A histidine on one of the target's strands marked the binding site, with hydrophobic side chains beside it and acidic loops further out. The target was a type III secretion system chaperone from Pseudomonadota, and the binder was an 81-residue minibinder.

Target sequence: MHTFRELVAQLGAGLAIPDMEADEDGYVALDMDGHIIHLQEDAGAGVIVLYAVLQEIEEARLLEVCARLLTANAFWHETGGATLALDEVTGHVLLCRAVALNGLDMAGLETALGDFADAAAHWAGWLASVNDGGALYDEDGGPAIRDFASIEAGLA

Starting binder sequence: QDFEIGTVVLGKALEGMSEEERFLYAYVVFLPRLYFKYGVYPQPDDTESEELLKLSPEDRERLRLFQERYREVQEERRRRQ

Backbone model:
């Protein structure tokens, strides 16, 4: 089994970053193709917490954006296993995932990081578009059973 | 004040951010670190709770500076509206 610190060192070696090391608090951050992925060991929970800070939500659309993010979280079907969340202090959208350390090897961590980075990039782009007035749902996606307007109509 | 994110190994992600955006990013990264280190996630106006005594003197001063600058950012945003 690998400790978090050992996995970080192996990750650094694979990225050709000499002496890559988590800090004294079990924390390191990586810039993965323009998106910063934060890695935080939670030794008490036996996990690595991955998180990314996305944009603030445009205030005029706050309710409908949050409802859409909740639909994306259902069974993690649009998040690649991660959770979309809201930072209660500043109102930024967060993407978060806990990865169990037990049984984790370098290949497992690399896969989790790749999937997480892809989700972070997707939702960052989505949020930028929505904050510019874009649609909440993909226009060419399959039938949407629910959207914010349908929920309101159903309640009437 | 220099509001650092901590260690970013391959970082160019912050290029192009305004000063305000860089500050807010640093603040929202700092809060989870307090949570995982001390079990606290303070609101911007929480300067007196006993939970803050858990913080090292260094982290307590960092928190104070973040909270002070955040109040300034909120004031500036109100003036722009």
């Amino acid at each position: 089994m690998h400790t978090f610190r050992e996995l970080v060192a192996q990750l650094g070696a694979g990225l050709a970053i000499p002496d890559m090391e988590a800090d004294e608090d079990g924390y390191v951050a990586l810039d993965m193709d323009g998106h910063i992925i934060h890695l935080q060991e939670d030794a008490g929970a036996g996990v690595i917490v991955l998180y990314a800070v996305l944009q603030e939500i445009e205030e005029a659309r706050l309710l409908e954006v949050c409802a859409r993010l909740l639909t994306a979280n259902a069974f993690w079907h649009e998040t690649g296993g991660a959770t979309l969340a809201l930072d209660e202090v500043t109102g930024h959208v967060l993407l978060c995932r806990a990865v169990a350390l037990n049984g984790l090897d370098m290949a497992g961590l690399e896969t989790a990081l790749g999937d997480f980075a892809d989700a972070a990039a997707h939702w960052a782009g989505w949020l930028a578009s929505v904050n510019d007035g874009g649609a909440l749902y993909d226009e060419d996606g399959g039938p949407a059973i629910r959207d914010f307007a349908s929920i309101e109509a159903g309640l009437a | 004040q220099d509001f650092e994110i901590g260690t970013v190994v391959l970082g160019k992600a912050l290029e192009g951010m305004s000063e305000e955006e860089r500050f807010l990013y640093a603040y929202v990264v700092f809060l989870p670190r307090l949570y995982f280190k001390y079990g606290v996630y303070p609101q911007p106006d929480d300067t007196e709770s006993e939970e803050l005594l858990k913080l090292s003197p260094e982290d307590r001063e960092r928190l104070r500076l973040f909270q002070e600058r955040y109040r300034e950012v909120q004031e500036e945003r109100r003036r722009r509206q």

All structures and binding effects described here were model predictions, not experimental findings.

At the start, the binder's first helix lay across that histidine, H38, and the neighbouring strands, while its N-terminal loop ran along the strand bearing target A29 and D31. Each design was made from the best binder up to that point, called the template.

## Design 1: T7V

Engineered into the template, T7V was predicted to preserve binding. In the binder's N-terminal loop, T7 had formed a backbone hydrogen bond with target A29, whereas valine only grazed target M20, D23, V28 and A29. That bond appeared dispensable, but with nothing gained, T7 stayed.

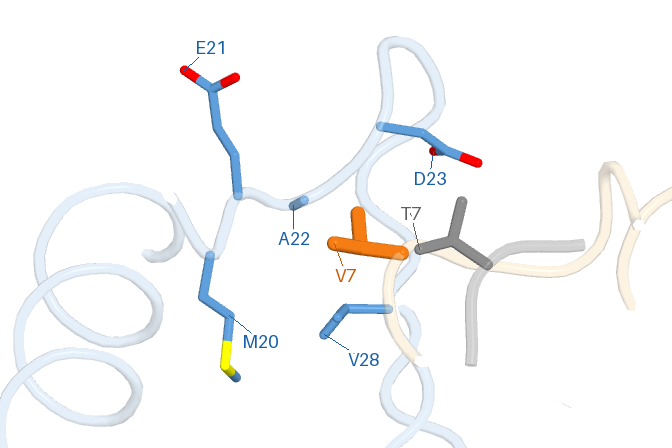
T7V beside target M20, D23 and V28, with the old side chain in gray, the new one in orange and target residues in blue. Throughout, dashed lines are the polar contacts of just the one model drawn; only those that persist from model to model count as bonds in the text.

## Design 2: L10V

Once L10V was introduced, the modelled binder became neither tighter nor weaker. This loop residue traded a faint contact with target D31 for an equally faint one with target I36. Neither side chain seemed to contribute much, and the template was unchanged.

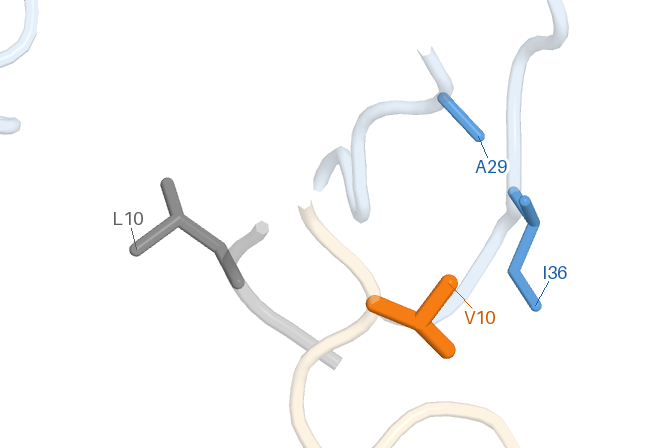
L10V near target A29 and I36, with the old binder laid onto the new pose.

## Design 3: Y41R

Y41R left the binder's predicted hold on the target as it was. Y41, in the loop after helix 1, had hydrogen-bonded to target D87 and rested against E88 and V89. Arginine formed a salt bridge with target E88 instead, while binder Y27 lost contact with target T90. The charge pair may have offset those losses, and Y41 was retained.

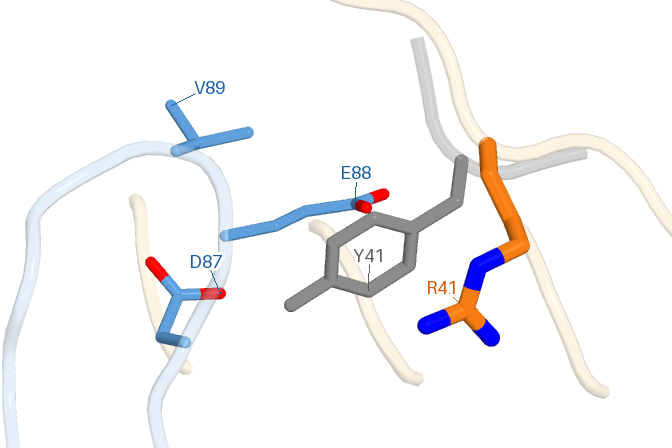
Y41R with target D87, E88 and V89.

## Design 4: K12S

With K12S in the sequence, computed affinity was unchanged. Both residues hydrogen-bonded to target D31 through the binder's loop backbone, which probably explained why the side chain mattered little. The template kept K12.

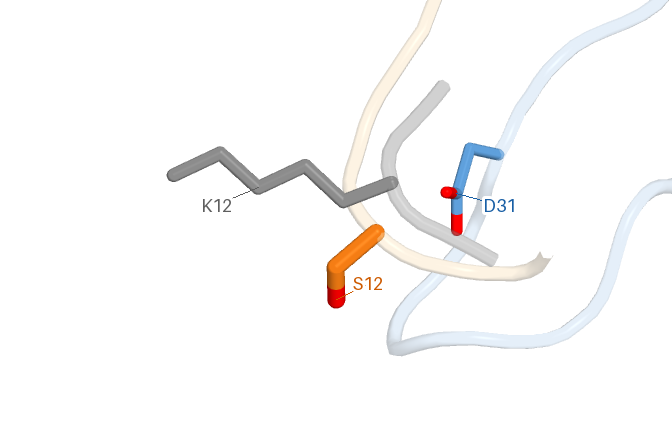
K12S beside target D31.

## Design 5: P32S

Under P32S, predicted affinity moved upward. Proline and serine both sat against target Y51, and binder F36 lost its contact with target D42, so the contacts did not explain the gain. Position 32 lay in helix 1, where serine may have helped by supplying the backbone NH that proline lacks. This design became the template.

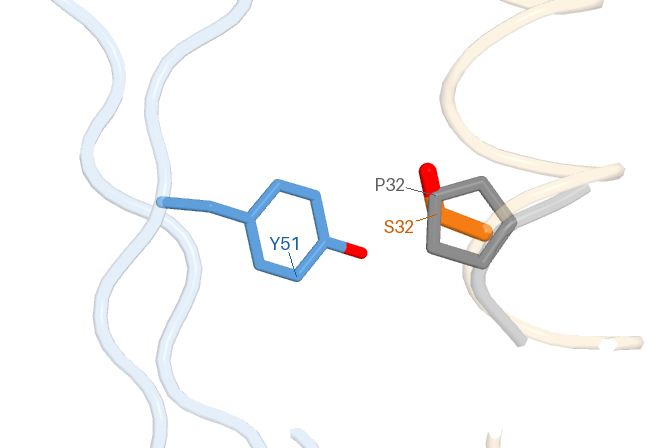
P32S beside target Y51.

## Design 6: V9Y and L10G

Built into the template together, V9Y and L10G tightened predicted binding. Although V9 had touched the target at the start, it had no stable contact in the P32S template. Tyrosine spread over target I17, D19, M20 and V28, and its backbone hydrogen-bonded to those of target A29 and D31. Position 10 remained marginal, brushing target I17 and D31 in place of I36. Binder V8 also gained contact with target D31, and binder F36 with target Y51.

The large ring may have anchored the loop while glycine let it settle along the strand, but neither substitution was tested alone. Both were carried forward.

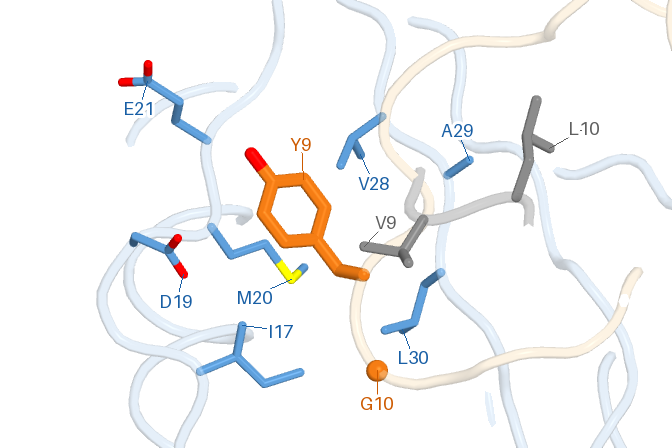
V9Y and L10G with target I17, D19, M20, V28 and A29, the old binder overlaid on the new pose.

## Design 7: Y25T

Once Y25T was introduced, the binder was predicted to be neither stronger nor weaker. Y25, in helix 1, had covered target I36, H38 and V53 and hydrogen-bonded to the histidine. The smaller threonine reached only V53. Other contacts came and went, and new ones from binder L24 to target H92 and binder V29 to target Y27 may have compensated. Y25 stayed.

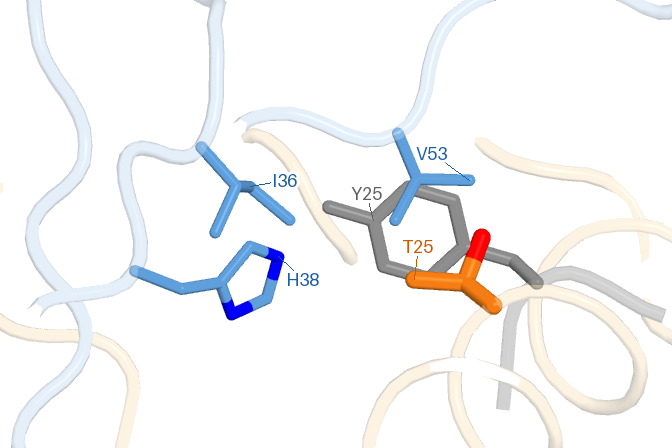
Y25T with target I36, H38 and V53.

## Design 8: P44Y

P44Y left the modelled grip on the target where it had been. The loop proline had leaned on target V89, which tyrosine only skimmed. Binder Q43 picked up contact with V89 and a hydrogen bond to the target E88 backbone, perhaps making up the difference. The substitution was not kept.

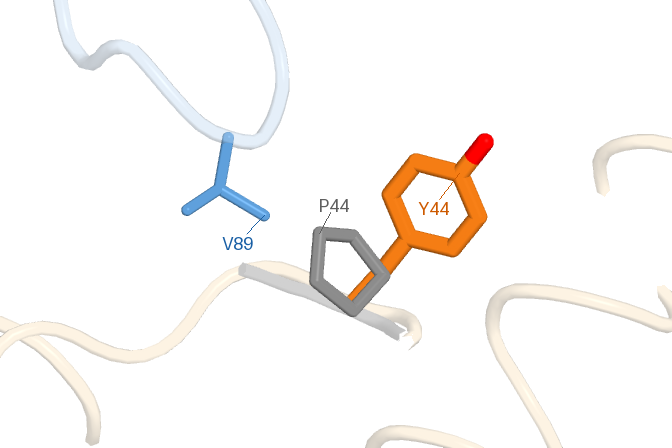
P44Y beside target V89.

## Design 9: Y25H

With Y25H in place, expected affinity was unchanged. Histidine kept tyrosine's contacts with target I36 and V53 and its hydrogen bond to H38, though it no longer nestled against H38. A smaller polar ring apparently served about as well, and the template stood.

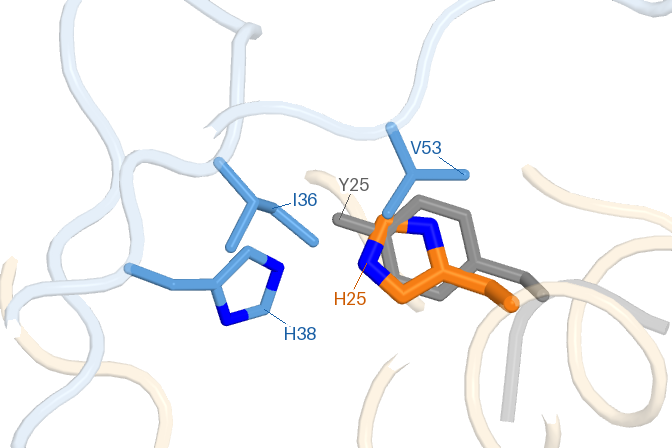
Y25H with target I36, H38 and V53.

## Design 10: Y9M and P44I

Under Y9M and P44I, computed affinity moved downward. Methionine preserved the backbone bonds to target A29 and D31 and lay against I17 and L30, but gave up the ring's contacts with target D19, M20 and V28. Isoleucine lost proline's contact with target V89, and binder V8 came away from target A29.

Since position 44 had tolerated tyrosine, losing the ring at position 9 was a plausible cause, although this pair could not establish it. Both substitutions were dropped.

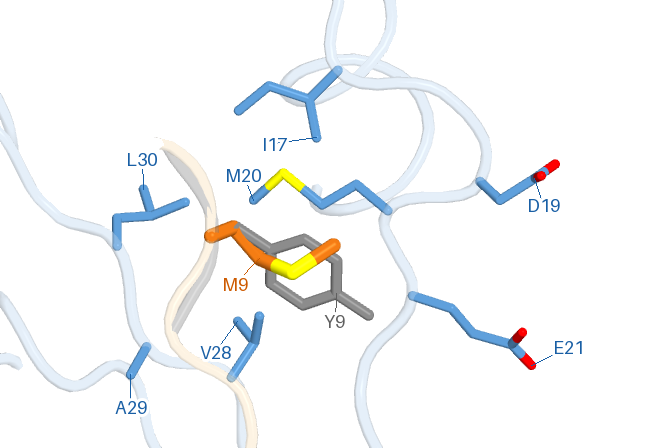
Y9M among target I17, D19, M20, V28 and L30.

## Design 11: Y41N

Placed in the template, Y41N preserved predicted binding. The short asparagine lost tyrosine's hydrogen bond to target D87 and its packing against D87 and V89, and merely brushed E88. Binder Y70, in helix 3, gained contact with target V89, possibly softening the loss. Y41 remained.

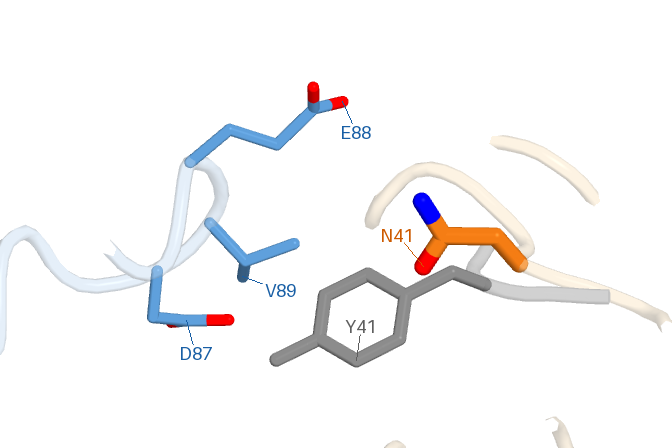
Y41N near target D87, E88 and V89.

## Design 12: L31F and F36I

Once L31F and F36I were introduced, the design became a weaker binder in the model. In helix 1, L31 had rested on target V89, but the bulkier phenylalanine found no lasting partner. I36 kept the contacts of F36 with target Q40, V49 and Y51 and added D42. Packing was also lost between binder V8, K37 and Y41 and target A29, D25 and D87, respectively.

Either a poorer fit at position 31 or a β-branched residue in the helix at 36 could have been responsible. Neither substitution was kept.

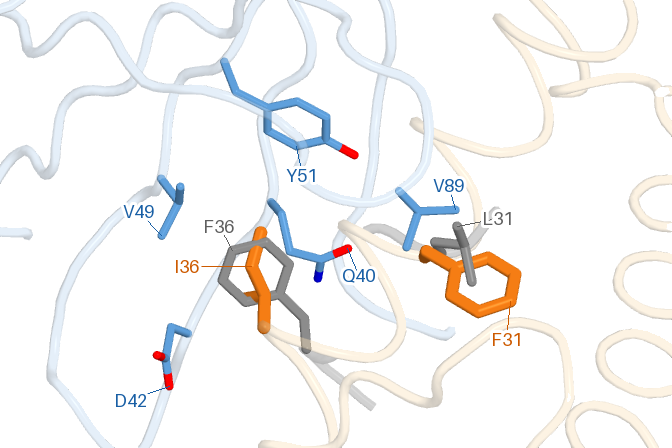
L31F and F36I with target Q40, D42, V49, Y51 and V89.

## Design 13: K12L and Y25H

K12L with Y25H left the predicted hold level with the template's. Leucine maintained the backbone bond to target D31, and histidine again touched target I36 and V53 and hydrogen-bonded to H38. Binder Y9 gained a hydrogen bond to the target D19 backbone without evident net benefit. Both positions again seemed permissive, and the template did not change.

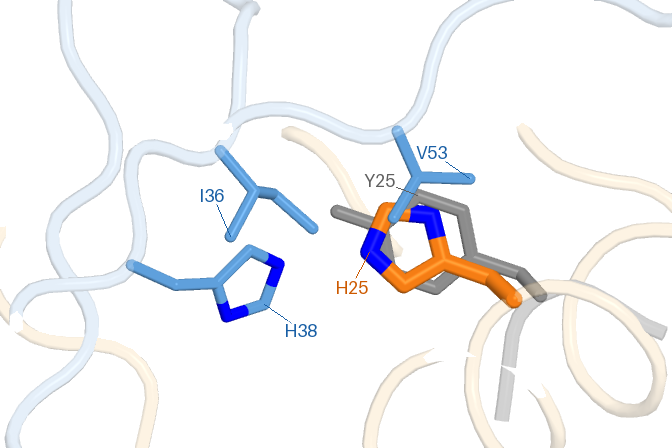
Y25H beside target I36, H38 and V53.

## Design 14: I5Q and Y25H

Once I5Q and Y25H were in the sequence, modelled affinity was about the same. In the N-terminal loop, I5 had only skirted target I36 and H38, whereas glutamine's amide hydrogen-bonded to target Y27. Binder H25 reproduced tyrosine's contacts with target I36, H38 and V53. The new bond may have done little more than replace one to water, and neither substitution was adopted.

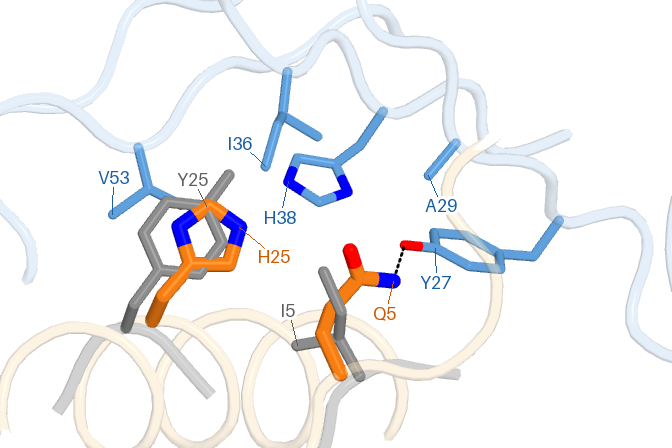
I5Q and Y25H with target Y27, A29, I36, H38 and V53.

## Design 15: Y41K

Under Y41K, predicted affinity did not move. Lysine gave up tyrosine's interactions with target D87 and V89 and hardly reached E88, despite their opposite charges. Binder Y70 again settled against target V89. Position 41 looked tolerant, and the template kept its tyrosine.

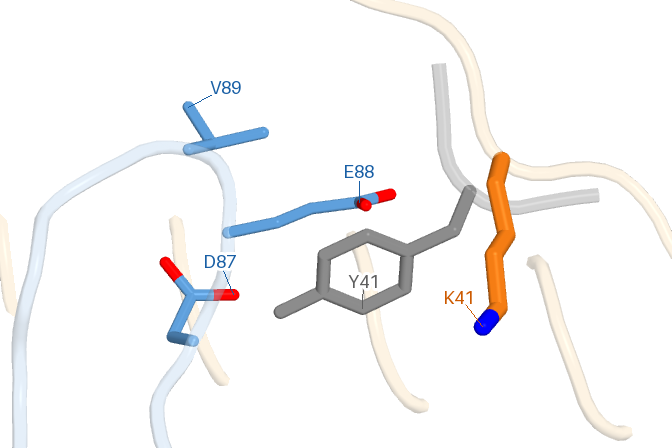
Y41K near target D87, E88 and V89.

## Design 16: F36Y

Engineered into the template, F36Y was expected to preserve binding. The helix 1 ring stayed against target Q40 and V49 and exchanged Y51 for D42. The added hydroxyl seemed to be accommodated without advantage, so F36 stayed.

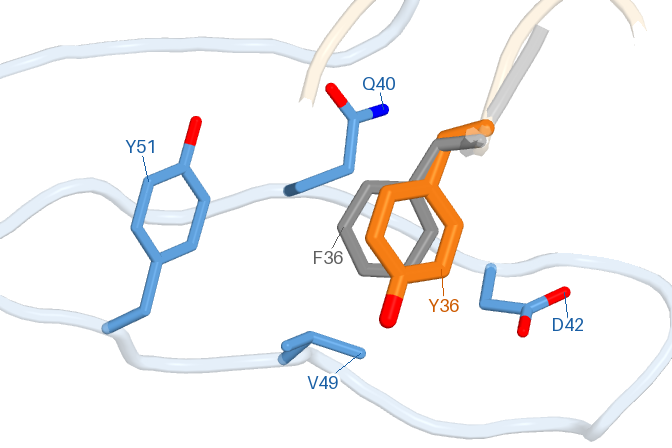
F36Y with target Q40, D42, V49 and Y51.

## What the predictions favored

Design 6, carrying V9Y, L10G and P32S, was the best overall. It was predicted to bind far better than the start, with a confidently modelled interface.

Final binder sequence: QDFEIGTVYGGKALEGMSEEERFLYAYVVFLSRLYFKYGVYPQPDDTESEELLKLSPEDRERLRLFQERYREVQEERRRRQ

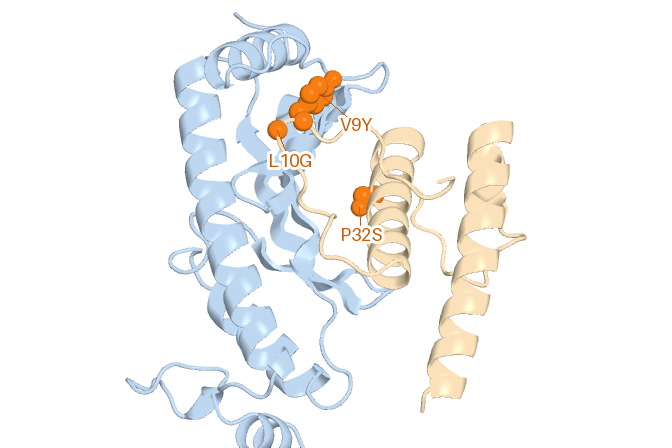
The final complex, with the target in pale blue, the binder in pale orange and side chains that differ from the start as orange spheres.

The predictions favored a binder loop paired by its backbone with target A29 and D31, with tyrosine at position 9 covering target I17, D19, M20 and V28 and glycine following it. In helix 1, they preferred serine to proline at position 32, opposite target Y51. The best design also kept leucine at 31 against target V89 and an aromatic ring at 36 against target Q40 and V49.

Several supporting contacts were never varied: binder V28 and V29 lay on the target's strands, and binder R33, K37 and R77 formed salt bridges with its acidic loops. Binder positions 5, 7, 12, 25, 41 and 44 tolerated changes without predicted gain, even when a positive charge at 41 was placed near target E88. The combinations to avoid, according to the predictions, were Y9M with P44I and L31F with F36I.